# Mutations of a minibinder against a bacterial DUF3301 domain-containing protein

The starting design was an 86-residue helical minibinder that laid its fourth helix across a helix and a strand of the target, a bacterial DUF3301 domain-containing protein. All structures and binding outcomes described here were computed, not measured.

Target sequence: MLNYIVFFLIVGLIWYWWNSISAYEIAYKKAKAACGRLELQFLDDTLDVIKFRLVRHPHGYMQISRVYEFEFSSDGNSRYKGYVTLHGQKYEHIDMDAYRIEEKEV

Starting design: DVALIAAHPQAVIAYLRDKVKEVKKIREKRDELGGSEELEEEMLRIRDYIYPISYILLKIAAKRGDKKLSSQTLDVDNYVDDIINQ

Computed backbone of the complex, before any changes:
């Protein structure tokens, strides 16, 4: 009996780990694509999860909401921050800091 | 046209969001039928209509430093892509 409990716990941990890796890959692809669409340089190795919560899916089951922070550059000398939000493995929202190409005085 | 989009970016976003809902309805109908090449082609035509407009909006948002508009436009693009490829 105890061996069955340990086995199912190990299976559950492997599933959780796999789900987390898949979410990271989705967030990475979305951040990189957004930078490409805006002709910005995505800074590799800057994507990191900064928040997670449990949220209820509209069909009633629970899923993990994750917010990823990444950095990007407009000219190679500046760094700006962006945020990708996933609910489970589903894209929810992206938020990117406005960047400036030239200095302007008001 | 580009000048019209620049004058009314939020109205253009609302229009694009309506198109995203249209794509979602088509995807749901395709799923009910168990697949349809005609419906898939229609979704792709709407995507090809959305993407040039969203590109212009992204350029306008970047020029103005409008963070909200950039996020809204990127969300539209990502929603369309996810609907079609899921």
């Amino acid at each position: 009996m105890l061996n069955y409990i340990v086995f199912f716990l190990i299976v559950g941990l492997i599933w959780y780990w796999w789900n987390s890796i898949s979410a990271y890959e989705i967030a990475y692809k979305k951040a990189k694509a957004a930078c490409g669409r805006l002709e910005l340089q995505f800074l590799d190795d800057t994507l990191d999860v900064i928040k997670f919560r449990l949220v209820r899916h509209p069909h009633g089951y629970m899923q993990i909401s994750r917010v990823y922070e990444f950095e990007f550059s407009s000219d190679g000398n500046s760094r700006y921050k962006g945020y990708v939000t996933l609910h489970g493995q589903k894209y929810e929202h992206i938020d990117m800091d406005a960047y400036r190409i030239e200095e302007k005085e008001v | 046209d580009v000048a019209l989009i620049a004058a009314h970016p939020q109205a253009v976003i609302a229009y694009l969001r309506d198109k995203v809902k249209e794509v979602k309805k088509i995807r749901e109908k395709r799923d009910e039928l168990g697949g349809s090449e005609e419906l898939e082609e229609e979704m792709l035509r709407i995507r090809d209509y959305i993407y040039p407009i969203s590109y212009i909006l992204l350029k306008i948002a970047a020029k103005r430093g409008d963070k909200k508009l950039s996020s809204q436009t990127l969300d539209v693009d990502n929603y369309v892509d996810d609907i079609i490829n899921q």

Along the binder's helix 4, L74 rested on target A34, R37 and I94, while S71, D75, N78 and Y79 hydrogen-bonded to the target's Y91–I94 strand. Salt bridges joined binder K67 to target D95 and D97, binder D77 to R37, and binder D81 and D82 to K30. From helix 3, L58 lay against target R37 and L38, and K59 paired with target E39.

Each variant was built on the best design so far, the template, and compared with it. All mutations were in the binder.

## 1. L74A

L74A scored far below the template. The leucine had sat against target A34, R37 and I94, and with alanine the complex could not be modelled reliably. The shorter side chain probably left a central hydrophobic space unfilled.

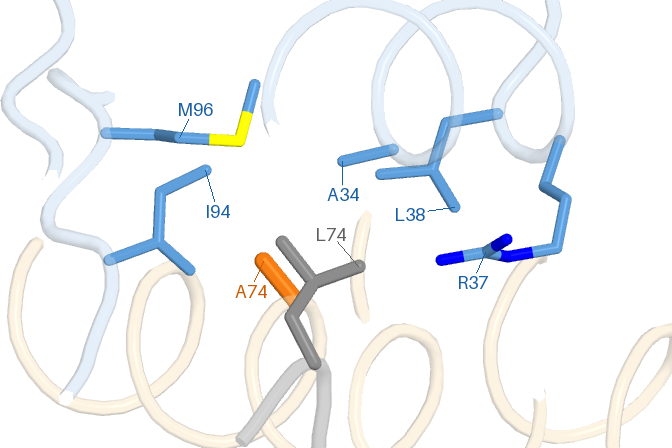
L74A beside target A34, R37, L38, I94 and M96, with the old side chain gray, the new one orange and target residues blue. Dashes in these pictures mark polar contacts in a single prediction; the description keeps to bonds found in a majority of the models.

## 2. G65A

Predicted affinity fell sharply with G65A, and the binder's placement became uncertain. This loop glycine had made no lasting target contact, so contacts did not explain the loss. The turn before helix 4 may have needed a backbone conformation that suits only glycine.

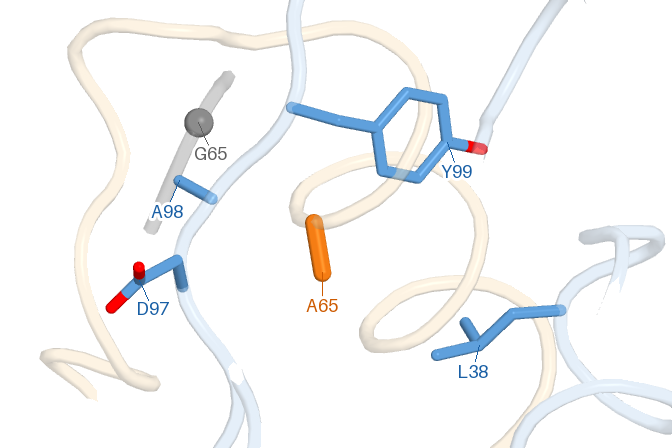
G65A laid onto the earlier pose, near target L38, D97, A98 and Y99.

## 3. K67E and D82K

Together, K67E and D82K were expected to give a weaker binder, and no dependable pose emerged. Binder K67 had paired with target D95 and D97, and binder D82 with target K30. Both reversals would bring like charges together, although their effects could not be separated.

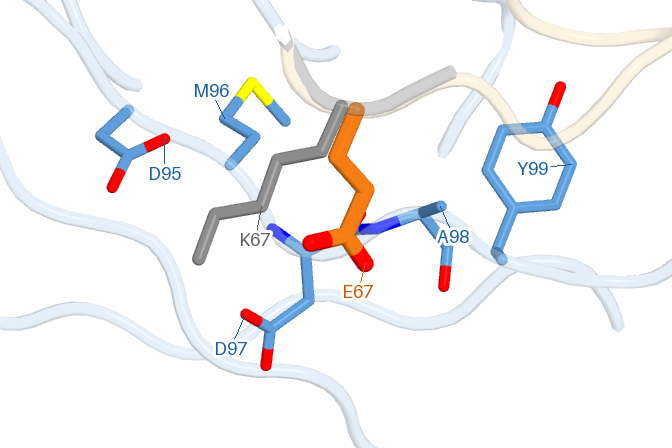
K67E laid onto the earlier pose, near target D95, M96, D97, A98 and Y99.

## 4. N78D

N78D was much less likely to bind, by the model, which found no convincing arrangement. The asparagine had touched target K30 and Y91 and hydrogen-bonded to R37 and Y91. Despite the basic neighbours, a carboxylate may have been too costly to bury here.

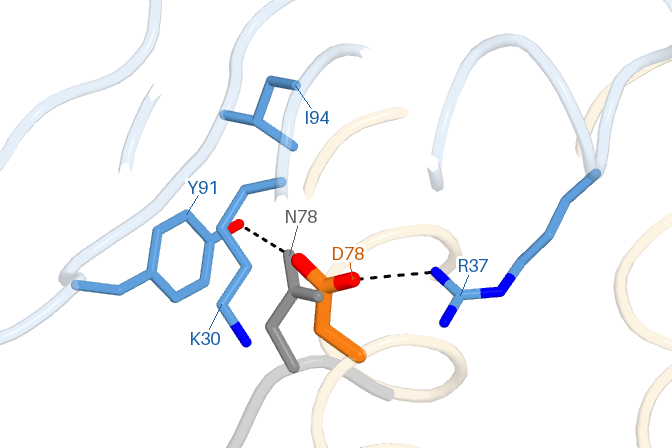
N78D with target K30, R37, Y91 and I94.

## 5. K67I

K67I alone caused a large drop in predicted affinity and left the pose unresolved. Isoleucine could not reproduce the lysine's salt bridges to target D95 and D97, suggesting that this acidic edge called for a positive charge.

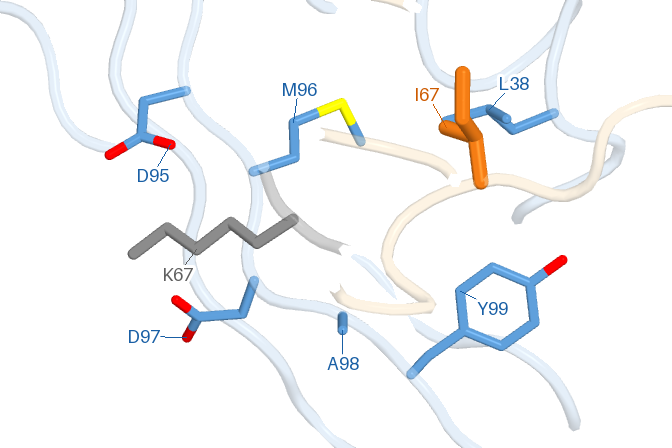
K67I laid onto the earlier pose, near target L38, D95, M96, D97, A98 and Y99.

## 6. N78F

N78F scored above the template and replaced it. The phenylalanine gave up the asparagine's hydrogen bonds but extended its packing from target K30 and Y91 to A33, A34, R37 and I94. Covering this largely nonpolar surface apparently outweighed both those bonds and the lost salt bridge between binder D81 and target K30.

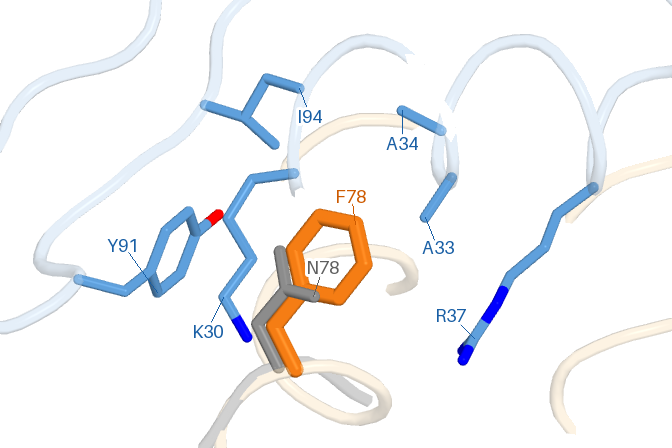
N78F with target K30, A33, A34, R37, Y91 and I94.

## 7. E41K and Y51F

E41K with Y51F left predicted affinity essentially unchanged, and neither was kept. Both lay in helix 3, where position 41 stayed clear of the target and Y51 lost only a glancing contact with target R37.

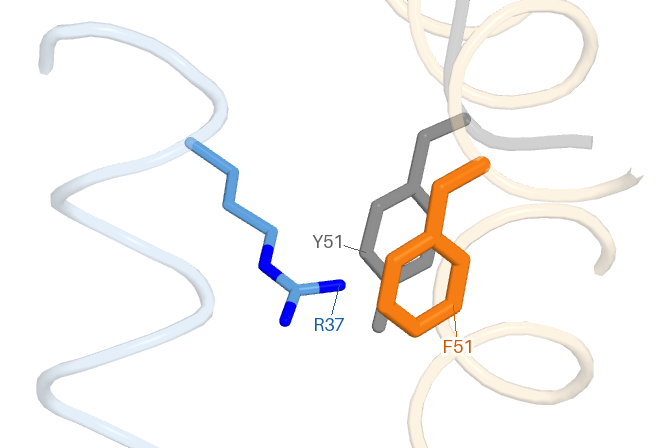
Y51F beside target R37.

## 8. S70I

S70I was expected to be a stronger binder and became the template. The serine had made no persistent contact, whereas isoleucine reached target L38, plausibly enlarging the hydrophobic patch around binder L74. Binder L58 also regained contact with target R37, and binder K59 hydrogen-bonded to that residue's backbone.

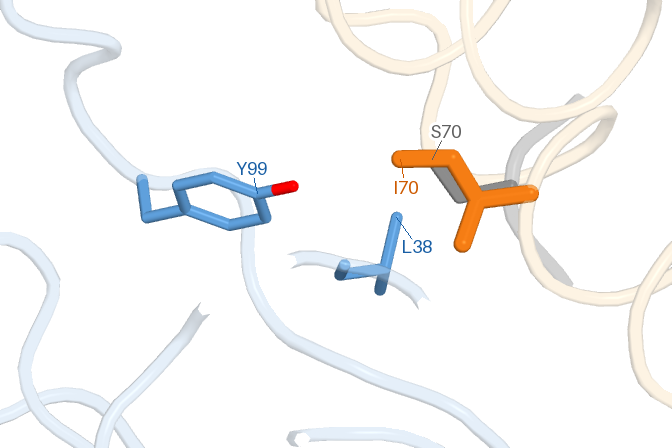
S70I with target L38 and Y99.

## 9. E41K

On its own, E41K scored level with the template and was not retained. Neither side chain engaged the target, which probably explained why the charge mattered so little.

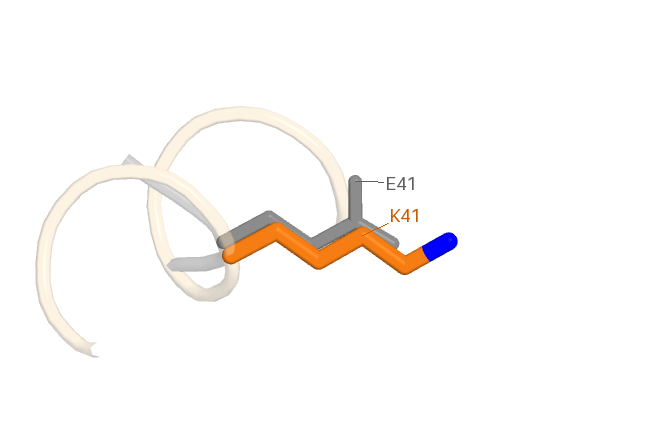
E41K, with no target residue close enough to be drawn.

## 10. F78K

With F78K, predicted affinity fell steeply and no reliable complex was obtained. The ring that had covered target K30, A33, A34, R37 and Y91 gave way to a positive charge beside two basic residues. Taken with N78D, this suggested that the site disfavored either charge.

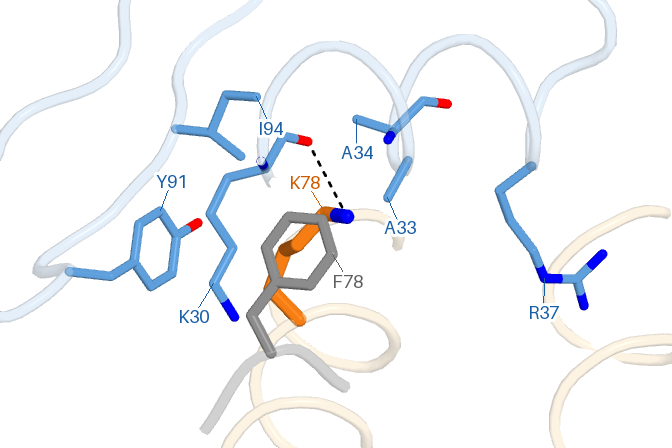
F78K with target K30, A33, A34, R37, Y91 and I94.

## 11. F78H

F78H was about as likely to bind as the template, by the model, and phenylalanine stayed. The smaller ring touched only target K30 and Y91. Binder Y51 and S54 gained hydrogen bonds to target R37, while binder K59 and D77 each lost a contact with it, and binder D81 switched its salt bridge from R37 to K30. The new polar contacts may have offset the reduced packing.

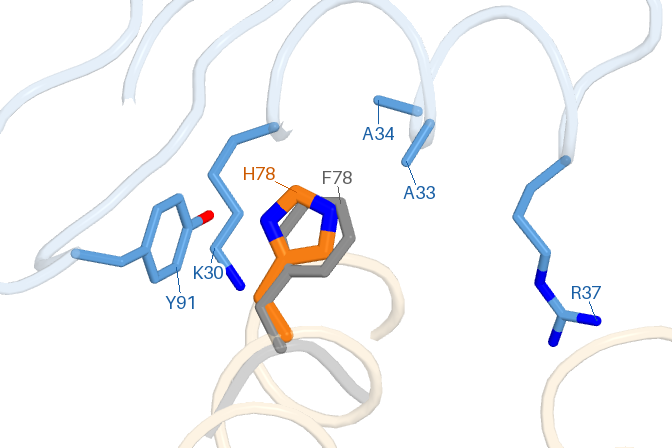
F78H with target K30, A33, A34, R37 and Y91.

## 12. D75N

D75N was expected to be a much weaker binder. The asparagine kept hydrogen bonds to target Y91 and the I94 backbone, but lost the one to H93 and the packing against Y91. Binder K59 also lost its bond to the target R37 backbone. So large a penalty for a similar shape suggested that the carboxylate itself mattered, perhaps as a partner for H93.

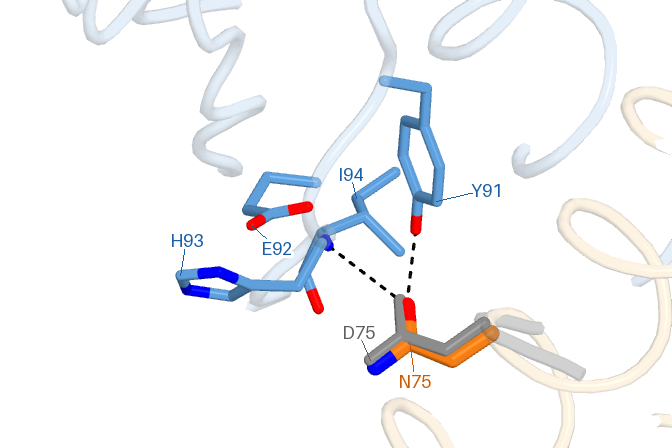
D75N with target Y91, E92, H93 and I94.

## 13. K63E

K63E made no appreciable difference to predicted affinity and was set aside. The helix 3 lysine had only grazed target I101, and glutamate made no regular contact, consistent with a peripheral position.

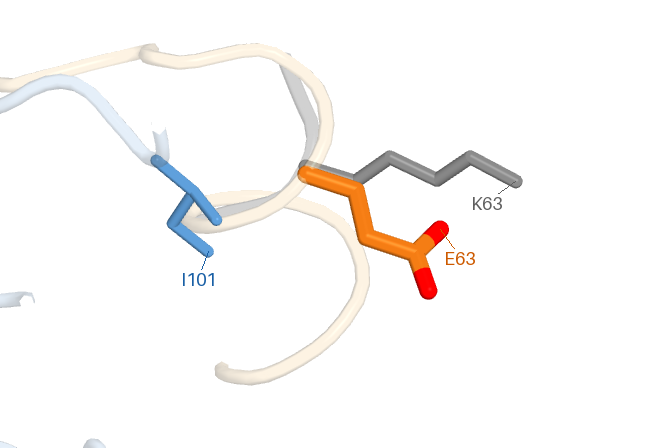
K63E near target I101.

## 14. L74F

L74F scored below the template. The ring added target R37, L38 and M96 to the leucine's contacts with A34 and I94, but its neighbours lost ground: binder I70, D77 and F78 no longer packed against target L38, R37 and A34, respectively. Phenylalanine seemed to crowd a space that alanine had underfilled.

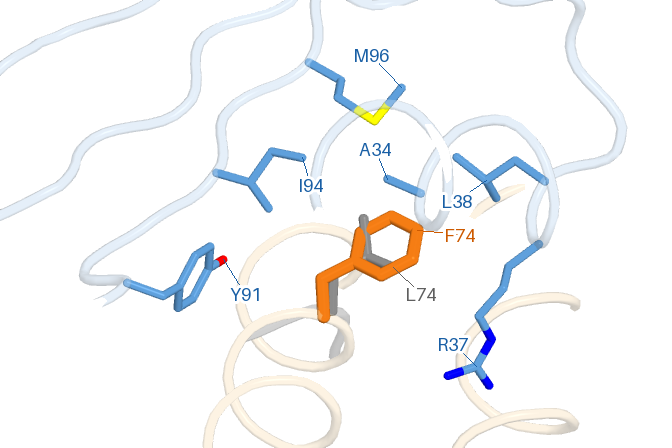
L74F with target A34, R37, L38, Y91, I94 and M96.

## 15. Y79L

Predicted affinity fell with Y79L. The tyrosine had lain against target Y91 and E92 and hydrogen-bonded to the E92 backbone, whereas leucine merely brushed Y91. The strand edge probably benefited from both ring and hydroxyl.

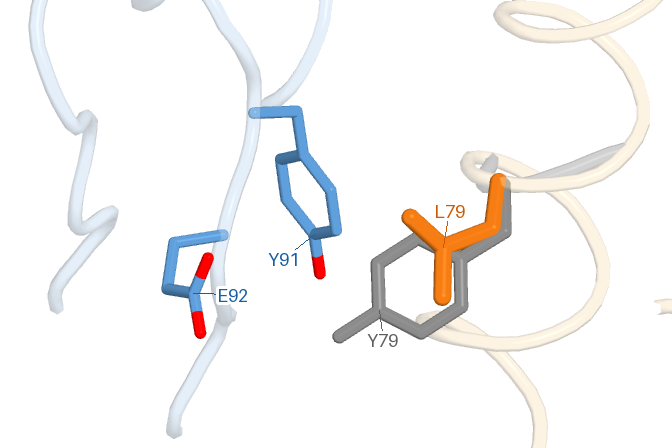
Y79L with target Y91 and E92.

## 16. R30Y and E40L

R30Y and E40L together raised predicted affinity, and both entered the template. Neither binder position, in helices 2 and 3 respectively, held a target contact before or after, and binder D81 lost its salt bridge to target R37. The contacts therefore did not explain the gain. An effect on the binder's own fold was possible, but neither mutation could be credited alone.

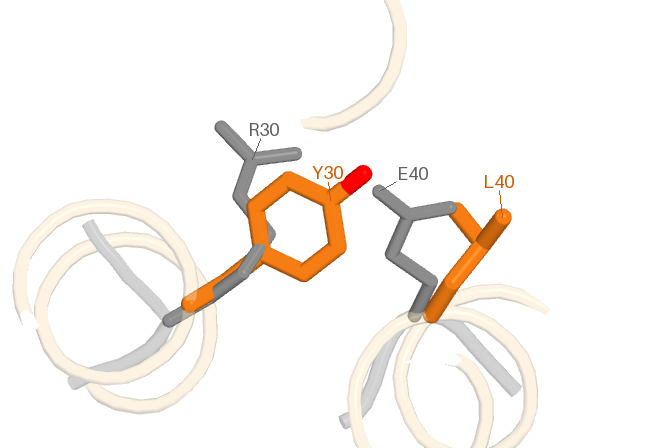
R30Y and E40L, with no target residue close enough to be drawn.

## 17. D82Y

D82Y scored far below the template and was discarded. The tyrosine lay against target K90, and the aspartate's salt bridge to target K30 was lost. Binder D81 took up that pairing but apparently could not substitute for an acid at position 82.

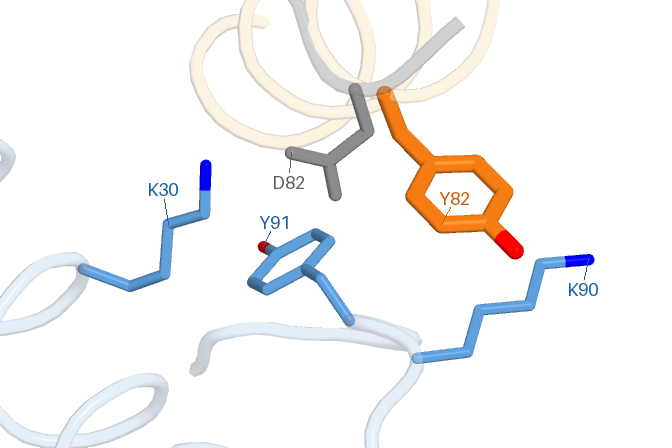
D82Y with target K30, K90 and Y91.

## The final design and what the predictions favored

The best design carried R30Y, E40L, S70I and N78F. It scored far above the starting design, with a confidently predicted interface.

Final design: DVALIAAHPQAVIAYLRDKVKEVKKIREKYDELGGSEELLEEMLRIRDYIYPISYILLKIAAKRGDKKLISQTLDVDFYVDDIINQ

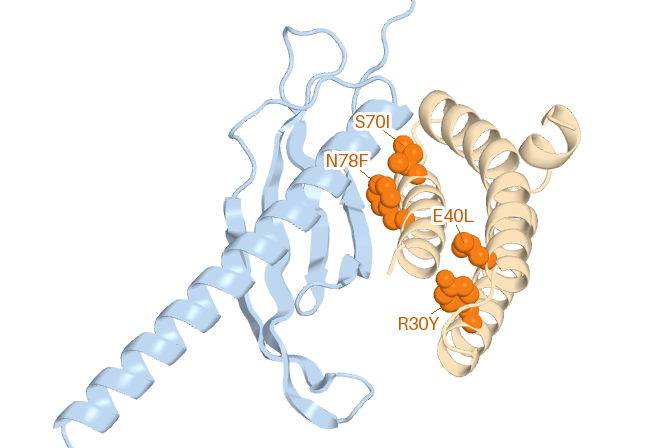
The final complex, with the target pale blue, the binder pale orange and side chains differing from the start shown as orange spheres.

The predictions favored a binder whose helix 4 presented a fitted hydrophobic stripe: isoleucine at 70 against target L38, leucine at 74 against A34 and I94, and a ring at 78 between the target helix and Y91, where phenylalanine and histidine performed alike. Around it, they favored binder D75 facing target Y91 and H93, binder Y79 along the strand edge, a lysine at 67 near target D97 and an aspartate at 82 near target K30. Binder L58, K59, S71 and D77 also contributed contacts but were not varied.

The changes to avoid, by the model, were a much smaller or bulkier residue at 74, a charge at 78, loss of the charge at 67, 75 or 82, a leucine in place of Y79, and alanine in place of the loop glycine at 65.